# Substitutions in an antibody Fv against TusA

The target is the sulfurtransferase TusA, a small sulfur-carrier protein. The site spans a loop and two helices, where cysteine, proline, methionine and other nonpolar residues lie among several basic side chains and an aspartate.

Target sequence: MEREIGKPDLEFDARGMKCPMPVIKARKYLDQLKTGQILLILADDPGAKKDFPAFCSQTGHELIASQEENGVFKFYIRKR

Starting Fv: VH: QVQLQQSGPRLVRPSQTLSLTCAISGDSVSNYLYGWSWIRQSPSRGLEWLGRTYYVVSWKNDYAVSVKSRITVNPDTSRNQFTLQLNSVTPEDTALYYCARERYSDEPPSGVVSDYWGQGTLVTVSS VL: QSALTQPASVSGSPGQSITISCTGTSSDVGGYGTVNWYQQHPDKAPKVLLYENSKRASGVSSRFSGSKSGNTASLTISGLQAEDQADYHCSSSPDVSVTVFGGGTKLTVL

Structure prediction before any mutation:
Amino acid sequence: MEREIGKPDLEFDARGMKCPMPVIKARKYLDQLKTGQILLILADDPGAKKDFPAFCSQTGHELIASQEENGVFKFYIRKR
Amino acid sequence: QVQLQQSGPRLVRPSQTLSLTCAISGDSVSNYLYGWSWIRQSPSRGLEWLGRTYYVVSWKNDYAVSVKSRITVNPDTSRNQFTLQLNSVTPEDTALYYCARERYSDEPPSGVVSDYWGQGTLVTVSS
Amino acid sequence: QSALTQPASVSGSPGQSITISCTGTSSDVGGYGTVNWYQQHPDKAPKVLLYENSKRASGVSSRFSGSKSGNTASLTISGLQAEDQADYHCSSSPDVSVTVFGGGTKLTVL
């Protein structure tokens, strides 16, 4: 269980999108954010479970939390 | 502007591997906005999409079911190109082969369009 | 063979409008997949005309328009000109992971 993170600065609903769309658009949203701001991503493509942790590791953005409930994945990413 | 330049042999023997190269200028094969695909054309089948390679967080591939067991599409970032390898060819693989850049839609619904094409390479598979 | 059905040929006279159909299923043309249209002159690579059902590619004349209804997409060419004589292909990417093409349509300008 992840601790409560507070409100994100931007929410991106990627439900209904398939690889590679969620990550492409997440990159665009993170480019718009300032260092320290938080993007929340909602996804339901199973590939997102591997793709977003790998994306954060590769880019240096911080994956603060990931949650899964009823087939919906939530990723809280802090802009580096 | 973006240009795709193809190269490779024009004659391949049955059971051998067909190998083609597509060199990219004006863009990067590792640009996450684009996919890089191979498409072939023959009188009997028309245009047939074969597969792609693309980079998002890692290199990934998608392949058409009809060729999935025989095809590999690989990037070469050092030379800014991508390749097609099609194993165990038969005369039915004789076709005009194109490489193409694929652009993903910005918004739902999801879509892919081939917006730049190579010049084409006619490959004959014959004894 | 081809996943999408196009007429094998269509013809028209200069100045007329013609329409080329592309029929698929509820899982490609009729669903959430988008339809693209390509023009191909003899001995040339295909060139994108329309994408995302109806958006014109850069430099493409407004004489080319696209629509879809149900499981059928349509390319309409108004003010037909001699240089419009070419092959026309539709495509769809029903789940982004694969792309399927129509069989192609040869347009003859009389």
């Amino acid at each position: 269980m992840e601790r409560e993170i507070g409100k994100p600065d931007l929410e991106f609903d990627a439900r209904g999108m398939k690889c590679p769309m969620p990550v492409i658009k997440a990159r665009k949203y993170l480019d718009q954010l300032k260092t320290g701001q938080i993007l929340l991503i909602l996804a339901d493509d199973p590939g997102a479970k591997k793709d977003f942790p790998a994306f954060c590791s590769q880019t240096g953005h911080e994956l603060i939390a990931s949650q899964e409930e009823n087939g919906v994945f939530k990723f809280y990413i802090r802009k580096r | 502007q973006v240009q795709l330049q193809q190269s490779g042999p024009r004659l391949v023997r049955p059971s051998q591997t067909l190998s083609l190269t597509c060199a990219i200028s004006g863009d990067s094969v590792s640009n996450y906005l684009y996919g890089w695909s191979w498409i072939r054309q023959s009188p009997s089948r028309g245009l047939e999409w074969l597969g792609r390679t693309y980079y998002v967080v890692s290199w990934k591939n998608d392949y058409a079911v009809s060729v999935k067991s025989r095809i590999t599409v690989n990037p070469d970032t050092s030379r800014n190109q991508f390749t097609l390898q099609l194993n165990s060819v038969t005369p039915e693989d004789t076709a005009l082969y194109y490489c193409a850049r694929e652009r993903y839609s910005d918004e739902p619904p999801s879509g892919v369009v081939s917006d730049y094409w190579g010049q084409g390479t006619l490959v004959t598979v014959s004894s | 063979q081809s996943a999408l059905t196009q007429p094998a040929s269509v013809s028209g006279s200069p100045g007329q409008s013609i329409t080329i159909s592309c029929t698929g299923t509820s899982s490609d043309v009729g669903g959430y997949g988008t339809v693209n249209w390509y023009q191909q002159h003899p001995d040339k690579a295909p060139k994108v005309l329309l994408y995302e059902n109806s958006k014109r590619a850069s430099g493409v004349s407004s004489r080319f328009s696209g629509s879809k209804s149900g499981n059928t997409a349509s390319l309409t060419i108004s003010g037909l000109q001699a240089e419009d004589q070419a092959d026309y292909h539709c495509s769809s990417s029903p789940d982004v992971s694969v792309t399927v093409f129509g069989g192609g349509t040869k347009l003859t300008v009389l």

All structures and binding outcomes here are computed predictions, and none comes from an assay. Binder residues carry H: (heavy chain) or L: (light chain) and are numbered sequentially along each chain; target residues have no prefix. Each trial modifies the reference, the best design so far, and is compared with it.

## Trial 1: H:valine 56 to glutamate, H:proline 108 to leucine

In CDR-H2, H:Val56 rests against Pro20 and Val23, with a backbone hydrogen bond to Arg27. In CDR-H3, H:Pro108 touches Met17. Would you expect these substitutions to destabilise the complex?

Yes, it is likely destabilised. No reliable bound structure emerges. Glutamate may pay for burying its charge on a nonpolar patch, though the leucine could also contribute.

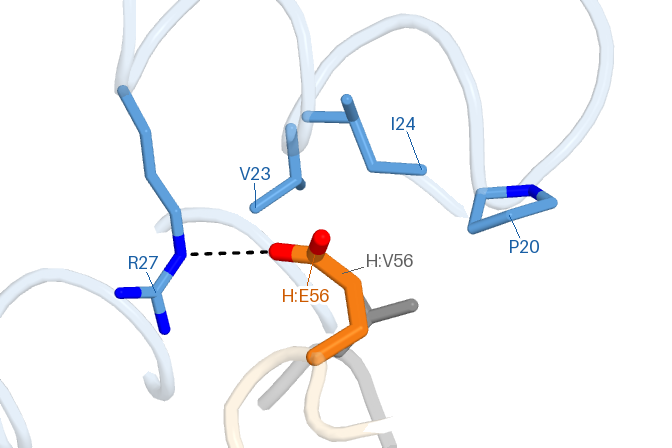
H:valine 56 to glutamate, with the old side chain gray, the new one orange, and target Pro20, Val23, Ile24 and Arg27 blue. Each close-up shows one of several predicted models, with close polar atoms joined by dashes; the text goes by what most predictions agree on, which may be fewer bonds.

## Trial 2: H:tyrosine 54 to valine, H:serine 105 to tyrosine

H:Tyr54 in CDR-H2 covers Cys19 and Pro20, while H:Ser105 in CDR-H3 grazes Met21. Does this pair weaken or strengthen binding?

It weakens predicted binding, and the new contacts are uncertain. Valine may be too short to replace the ring, or the added tyrosine may crowd Met21.

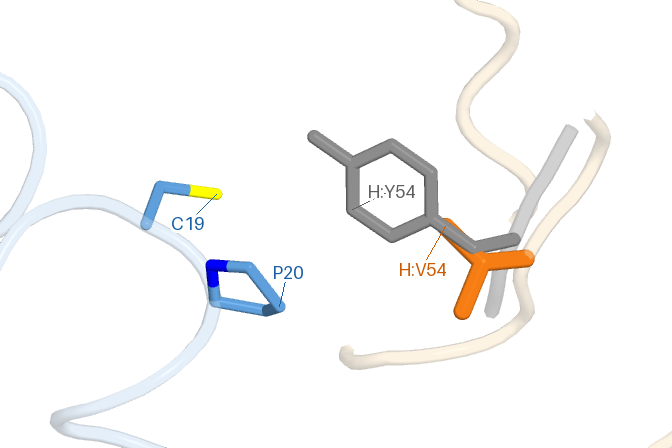
H:tyrosine 54 to valine, with target Cys19 and Pro20.

## Trial 3: H:aspartate 106 to glutamine, L:valine 96 to phenylalanine

H:Asp106 in CDR-H3 makes a salt bridge with Lys28 and a backbone hydrogen bond to Lys25. L:Val96 in CDR-L3 brushes Cys19 and Pro20. With both substitutions, would the Fv be a poorer binder?

No, it is predicted to be about as good, and neither is kept. H:Gln106 retains only the backbone bond, L:Phe96 meets Pro20 and Met21, and H:Tyr32 leaves Ile24. H:Glu107 takes over the Lys28 bridge, perhaps compensating.

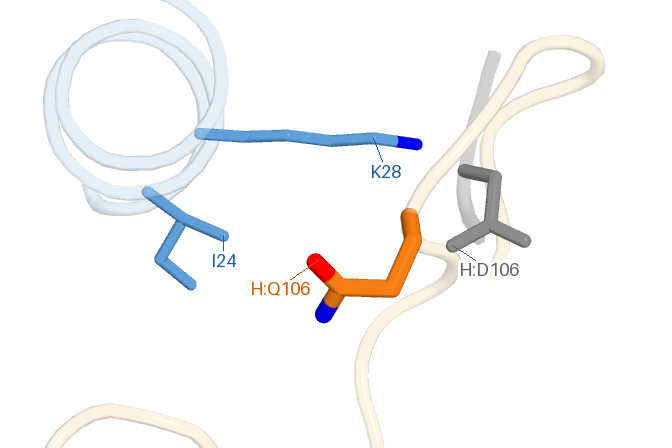
H:aspartate 106 to glutamine, with target Ile24 and Lys28.

## Trial 4: H:tyrosine 104 to alanine

H:Tyr104 in CDR-H3 lies against Pro20 and Ile24. Does trimming it to alanine help or hurt?

It hurts predicted binding badly, leaving no dependable placement on the target. A methyl group probably cannot cover the nonpolar surface that the ring buries.

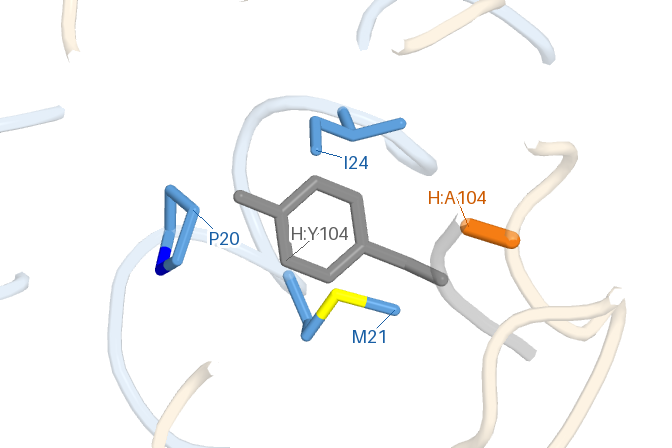
H:tyrosine 104 to alanine, with target Pro20, Met21 and Ile24.

## Trial 5: H:tyrosine 55 to asparagine, H:valine 57 to arginine

In CDR-H2, H:Tyr55 hydrogen-bonds to Gln58, and H:Val57 sits on Ala54 and Phe55 with a backbone bond to Gln58. Could these substitutions boost affinity?

No, they likely reduce it. The bound arrangement is unclear, but a long, charged arginine may fit poorly in valine's place, and asparagine may fall short of Gln58.

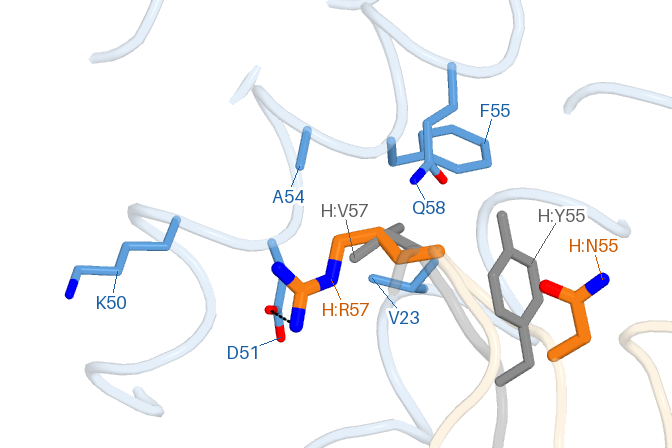
H:valine 57 to arginine and H:tyrosine 55 to asparagine, with target Asp51, Ala54, Phe55 and Gln58.

## Trial 6: H:lysine 60 to arginine

H:Lys60 in CDR-H2 touches Cys19 and forms a salt bridge with Asp51. Would you expect arginine to destabilise the complex?

No, stability likely stays the same, and lysine remains. Arginine keeps the Asp51 bridge, although the Cys19 contact and the H:Asp106 bridge to Lys28 disappear. Positive charge seems to matter more here than exact shape.

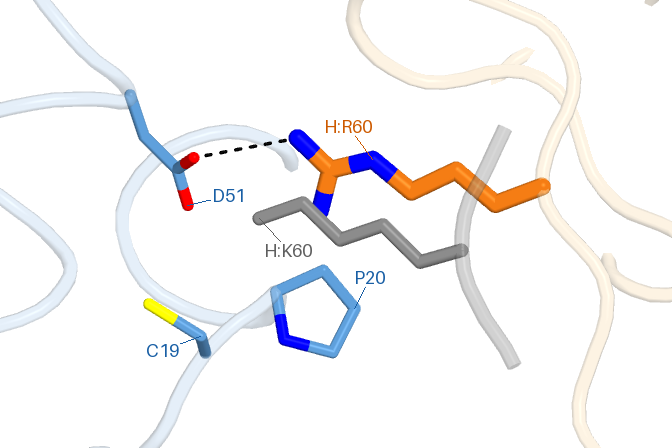
H:lysine 60 to arginine, with target Cys19, Pro20 and Asp51.

## Trial 7: H:tyrosine 55 to threonine, H:aspartate 106 to tyrosine

H:Tyr55 bonds to Gln58, and H:Asp106 to Lys25 and Lys28. Does replacing both weaken or strengthen binding?

It weakens modelled binding. H:Tyr106 trades polar bonds for packing against Ile24 and Lys25, H:Thr55 finds no lasting partner, and H:Val57 loses its backbone bond to Gln58. Releasing Gln58 may explain part of the decline.

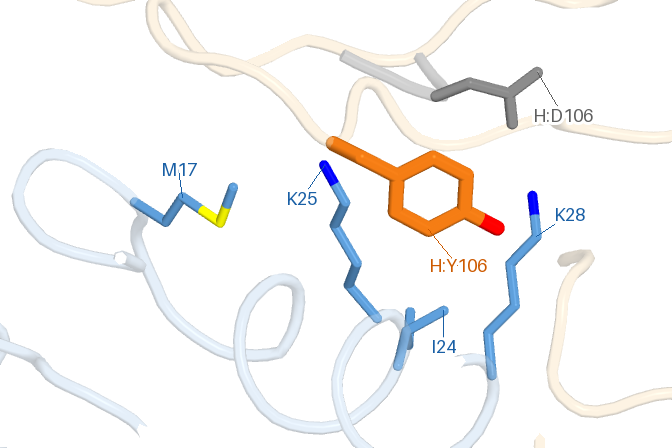
H:aspartate 106 to tyrosine, with target Ile24, Lys25 and Lys28.

## Trial 8: H:tyrosine 104 to valine

The H:Tyr104 ring spans Pro20 and Ile24. Could valine boost affinity?

No, it likely reduces binding sharply, and the complex cannot be modelled with confidence. As with alanine, being nonpolar appears insufficient without the ring's reach and breadth.

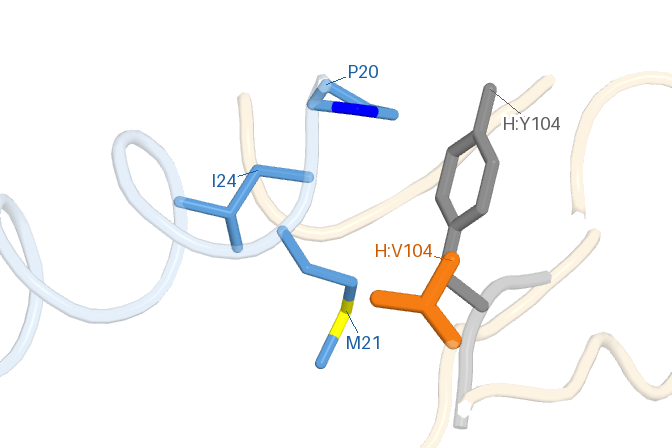
H:tyrosine 104 to valine, with target Pro20, Met21 and Ile24.

## Trial 9: L:valine 96 to leucine

L:Val96 only skims Cys19 and Pro20. Suppose leucine were present: would the Fv bind more poorly?

No, predicted binding is about as good, and valine stays. The longer side chain reaches Met21, but this contact apparently adds little.

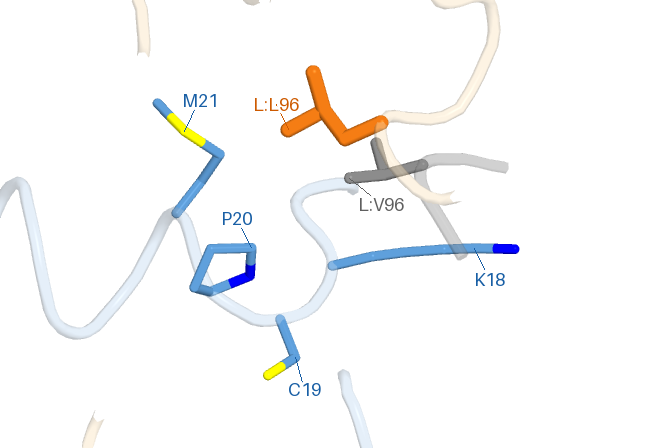
L:valine 96 to leucine, with target Cys19, Pro20 and Met21.

## Trial 10: L:aspartate 95 to tyrosine

L:Asp95 in CDR-L3 makes glancing contact with Lys18. Could tyrosine boost affinity?

No, binding likely stays level, and the reference stands. Tyrosine lies against Lys18, so added packing may simply offset a lost weak charge attraction.

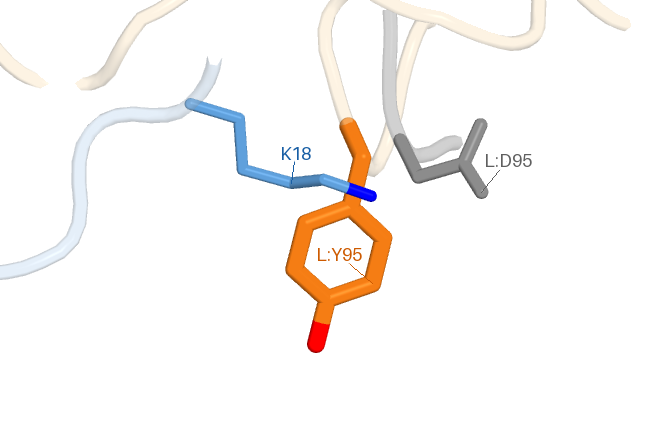
L:aspartate 95 to tyrosine, with target Lys18.

## Trial 11: H:tyrosine 32 to phenylalanine, H:tyrosine 104 to valine

H:Tyr32 in CDR-H1 leans on Ile24 and Arg27, and H:Tyr104 on Pro20 and Ile24. Would you expect this pair to destabilise the complex?

Yes, it is likely greatly destabilised, with no trustworthy contacts to inspect. H:Val104 alone already causes a large predicted loss, so this says little about H:Phe32.

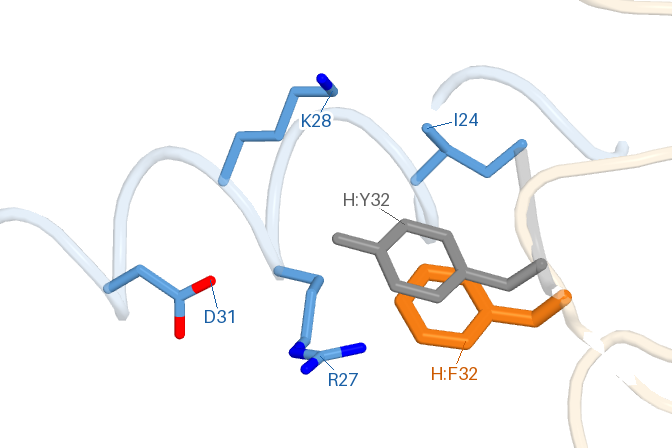
H:tyrosine 32 to phenylalanine, with target Ile24, Arg27, Lys28 and Asp31.

## Trial 12: H:tyrosine 32 to arginine, H:glutamate 107 to alanine

H:Tyr32 contacts Ile24 and Arg27, while H:Glu107 in CDR-H3 forms a salt bridge with Lys25. Do these substitutions weaken or strengthen binding?

They greatly weaken predicted binding, and the geometry is unresolved. Both make the binder more positive beside Lys25, Arg27 and Lys28, so repulsion is a plausible cause.

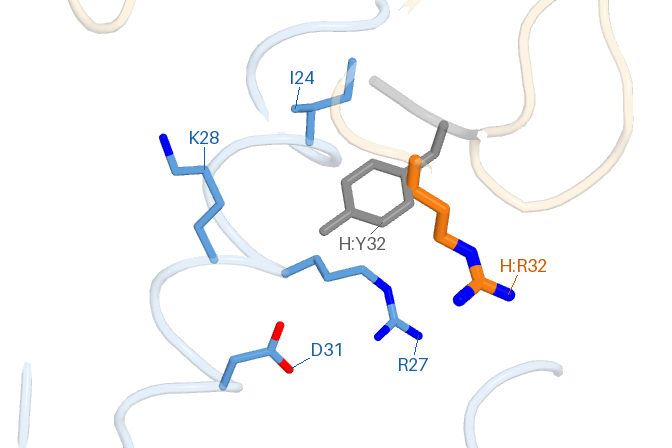
H:tyrosine 32 to arginine, with target Ile24, Arg27, Lys28 and Asp31.

## Trial 13: H:serine 110 to asparagine

H:Ser110 in CDR-H3 just reaches Met21. Does asparagine help or hurt?

It helps predicted binding, and this design becomes the reference. H:Asn110 only grazes Met17 and Met21, while L:Val96 settles against Met21 and H:Pro108 leaves Met17. The loops may shift favorably, but the contacts offer no clear explanation.

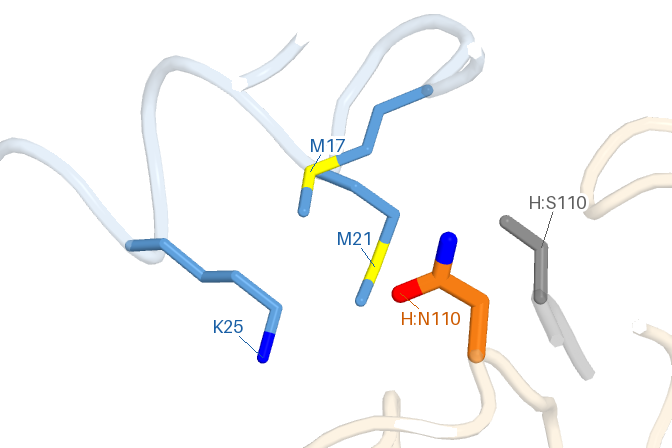
H:serine 110 to asparagine, with target Met17, Met21 and Lys25.

## Trial 14: H:tyrosine 54 to phenylalanine, H:proline 108 to glutamate

H:Tyr54 covers Cys19 and Pro20, and H:Pro108 now lacks a consistent partner. Could this pair boost affinity?

Yes, it likely boosts binding greatly, and both substitutions join H:Asn110 in the reference. H:Phe54 keeps the same packing, and H:Glu108 lightly touches Met21 and Lys25. Shedding a hydroxyl may suit the nonpolar patch, and an acid may suit the basic helix, but their contributions cannot be separated.

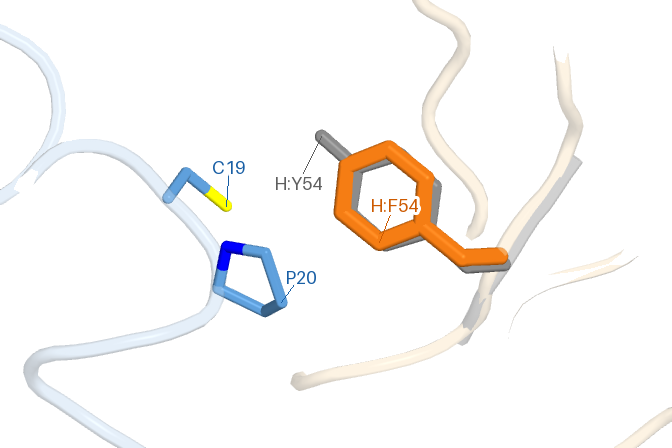
H:tyrosine 54 to phenylalanine, with target Cys19 and Pro20.

## Trial 15: H:phenylalanine 54 to tyrosine, H:valine 57 to threonine

H:Phe54 rests on Cys19 and Pro20. H:Val57 fits against Asp51, Ala54 and Phe55, with its backbone bond to Gln58. Would you expect these substitutions to destabilise the complex?

Yes, it is likely destabilised. H:Tyr54 keeps the ring's contacts, H:Thr57 swaps packing against Asp51 for a hydrogen bond, and H:Tyr32 gains contact with Ile24. Stripping water from either new hydroxyl may cost more than these gains repay.

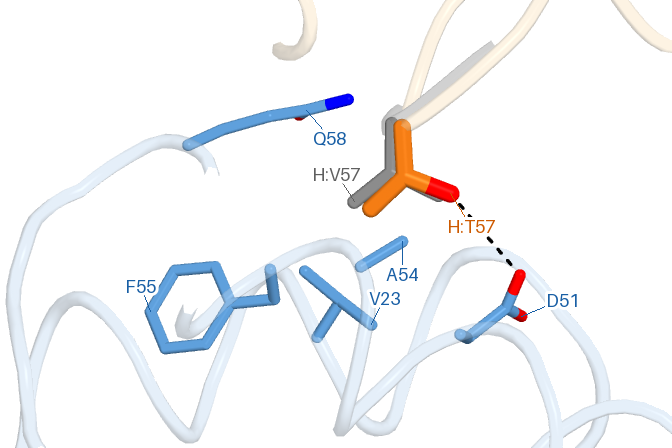
H:valine 57 to threonine, with target Asp51, Ala54, Phe55 and Gln58.

## Trial 16: H:tyrosine 32 to phenylalanine, H:lysine 60 to glutamate

H:Tyr32 lies along Arg27, while H:Lys60 touches Cys19 and pairs with Asp51. Does this combination weaken or strengthen binding?

It severely weakens computed binding. H:Phe32 still meets Arg27, but H:Glu60 puts a negative charge beside Asp51. Turning a salt bridge into repulsion is the likelier cause, though it is not tested alone.

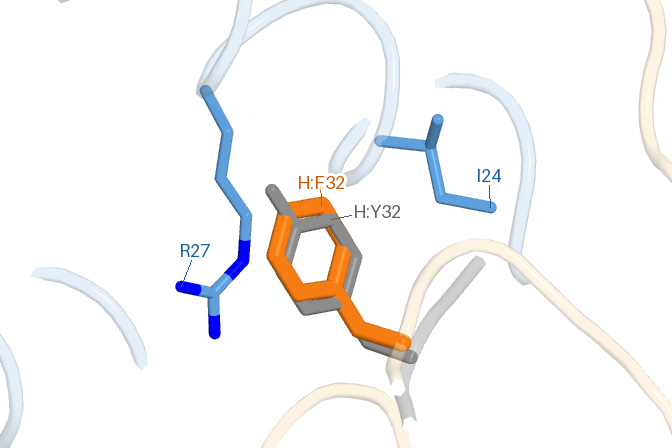
H:tyrosine 32 to phenylalanine, with target Ile24 and Arg27.

## Trial 17: H:valine 57 to histidine, L:valine 96 to aspartate

H:Val57 contacts Asp51, Ala54, Phe55 and Gln58, and L:Val96 now rests on Lys18 and Met21. With both replaced, would the Fv be a poorer binder?

Yes, it is predicted to be far poorer. H:His57 moves to Lys50 and Asp51, hydrogen-bonding to the latter, and L:Asp96 disengages. H:Asp106 also loses Lys28, and L:Asp95 loses Lys18. Lost nonpolar packing at either position may loosen the wider interface.

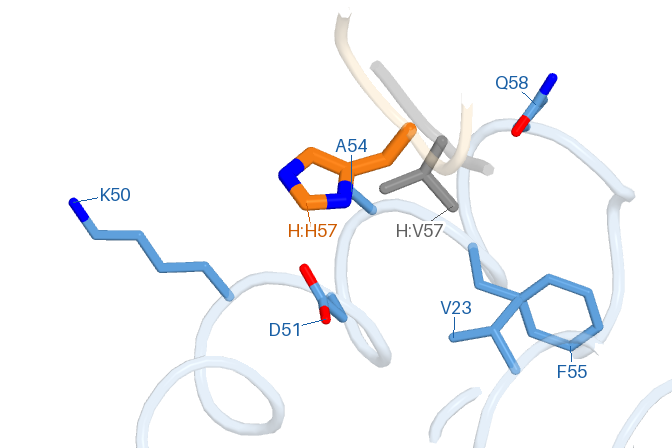
H:valine 57 to histidine, with target Lys50, Asp51, Ala54, Phe55 and Gln58.

## Trial 18: H:arginine 103 to lysine, H:glutamate 107 to serine

In CDR-H3, H:Arg103 has no persistent target contact, and H:Glu107 now only brushes Lys25. Does this pair help or hurt?

Neither: predicted binding is steady, and the reference stands. H:Lys103 remains unengaged and H:Ser107 still brushes Lys25, suggesting that both positions are peripheral in this design.

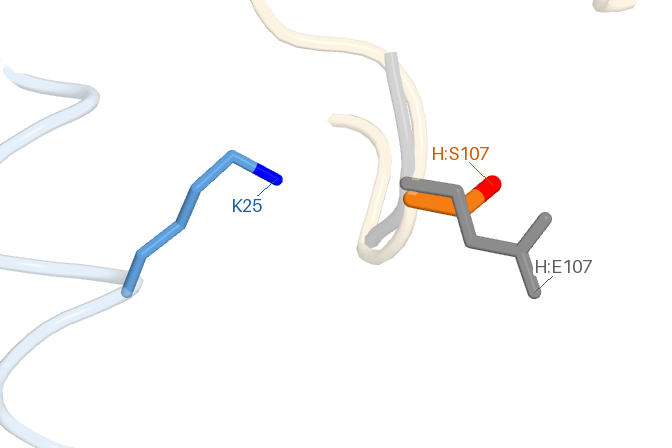
H:glutamate 107 to serine, with target Lys25.

## Which design comes out best?

The design from trial 14 does, carrying H:tyrosine 54 to phenylalanine, H:proline 108 to glutamate and H:serine 110 to asparagine. It is predicted to bind far better than the starting Fv, and its interface is modelled with moderate confidence.

Final Fv: VH: QVQLQQSGPRLVRPSQTLSLTCAISGDSVSNYLYGWSWIRQSPSRGLEWLGRTFYVVSWKNDYAVSVKSRITVNPDTSRNQFTLQLNSVTPEDTALYYCARERYSDEEPNGVVSDYWGQGTLVTVSS VL: QSALTQPASVSGSPGQSITISCTGTSSDVGGYGTVNWYQQHPDKAPKVLLYENSKRASGVSSRFSGSKSGNTASLTISGLQAEDQADYHCSSSPDVSVTVFGGGTKLTVL

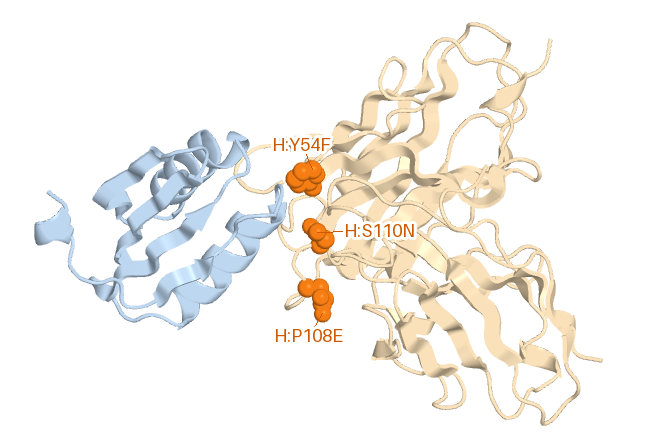
The final complex, with the target pale blue, the binder pale orange and side chains that differ from the start as orange spheres.

## What does TusA want from a binder?

The predictions favor aromatic rings around Pro20: H:Tyr104 over Pro20, Met21 and Ile24, and H:Phe54 over Cys19 and Pro20. The evidence is clearest for H:Tyr104, which is substituted alone. Compact nonpolar residues complete the patch, with H:Val56 at Pro20 and Val23, and H:Val57 at Ala54 and Phe55, where it also keeps a backbone bond to Gln58.

Around this core, they favor lysine or arginine at H:60 facing Asp51, a ring at H:32 against Arg27, and asparagine at H:110. The best design presents H:Asp106 and H:Glu108 toward Lys28 and Lys25, although not every acid in that loop appears necessary. The light chain seems more tolerant, accepting valine, leucine or phenylalanine at L:96 and tyrosine at L:95.

The predictions argue most directly against shrinking H:Tyr104. Paired substitutions also caution against an acid facing Asp51, added positive charge near the basic helix, and polar or charged replacements for the interface valines. An extra contact or hydrogen bond does not by itself ensure better predicted binding.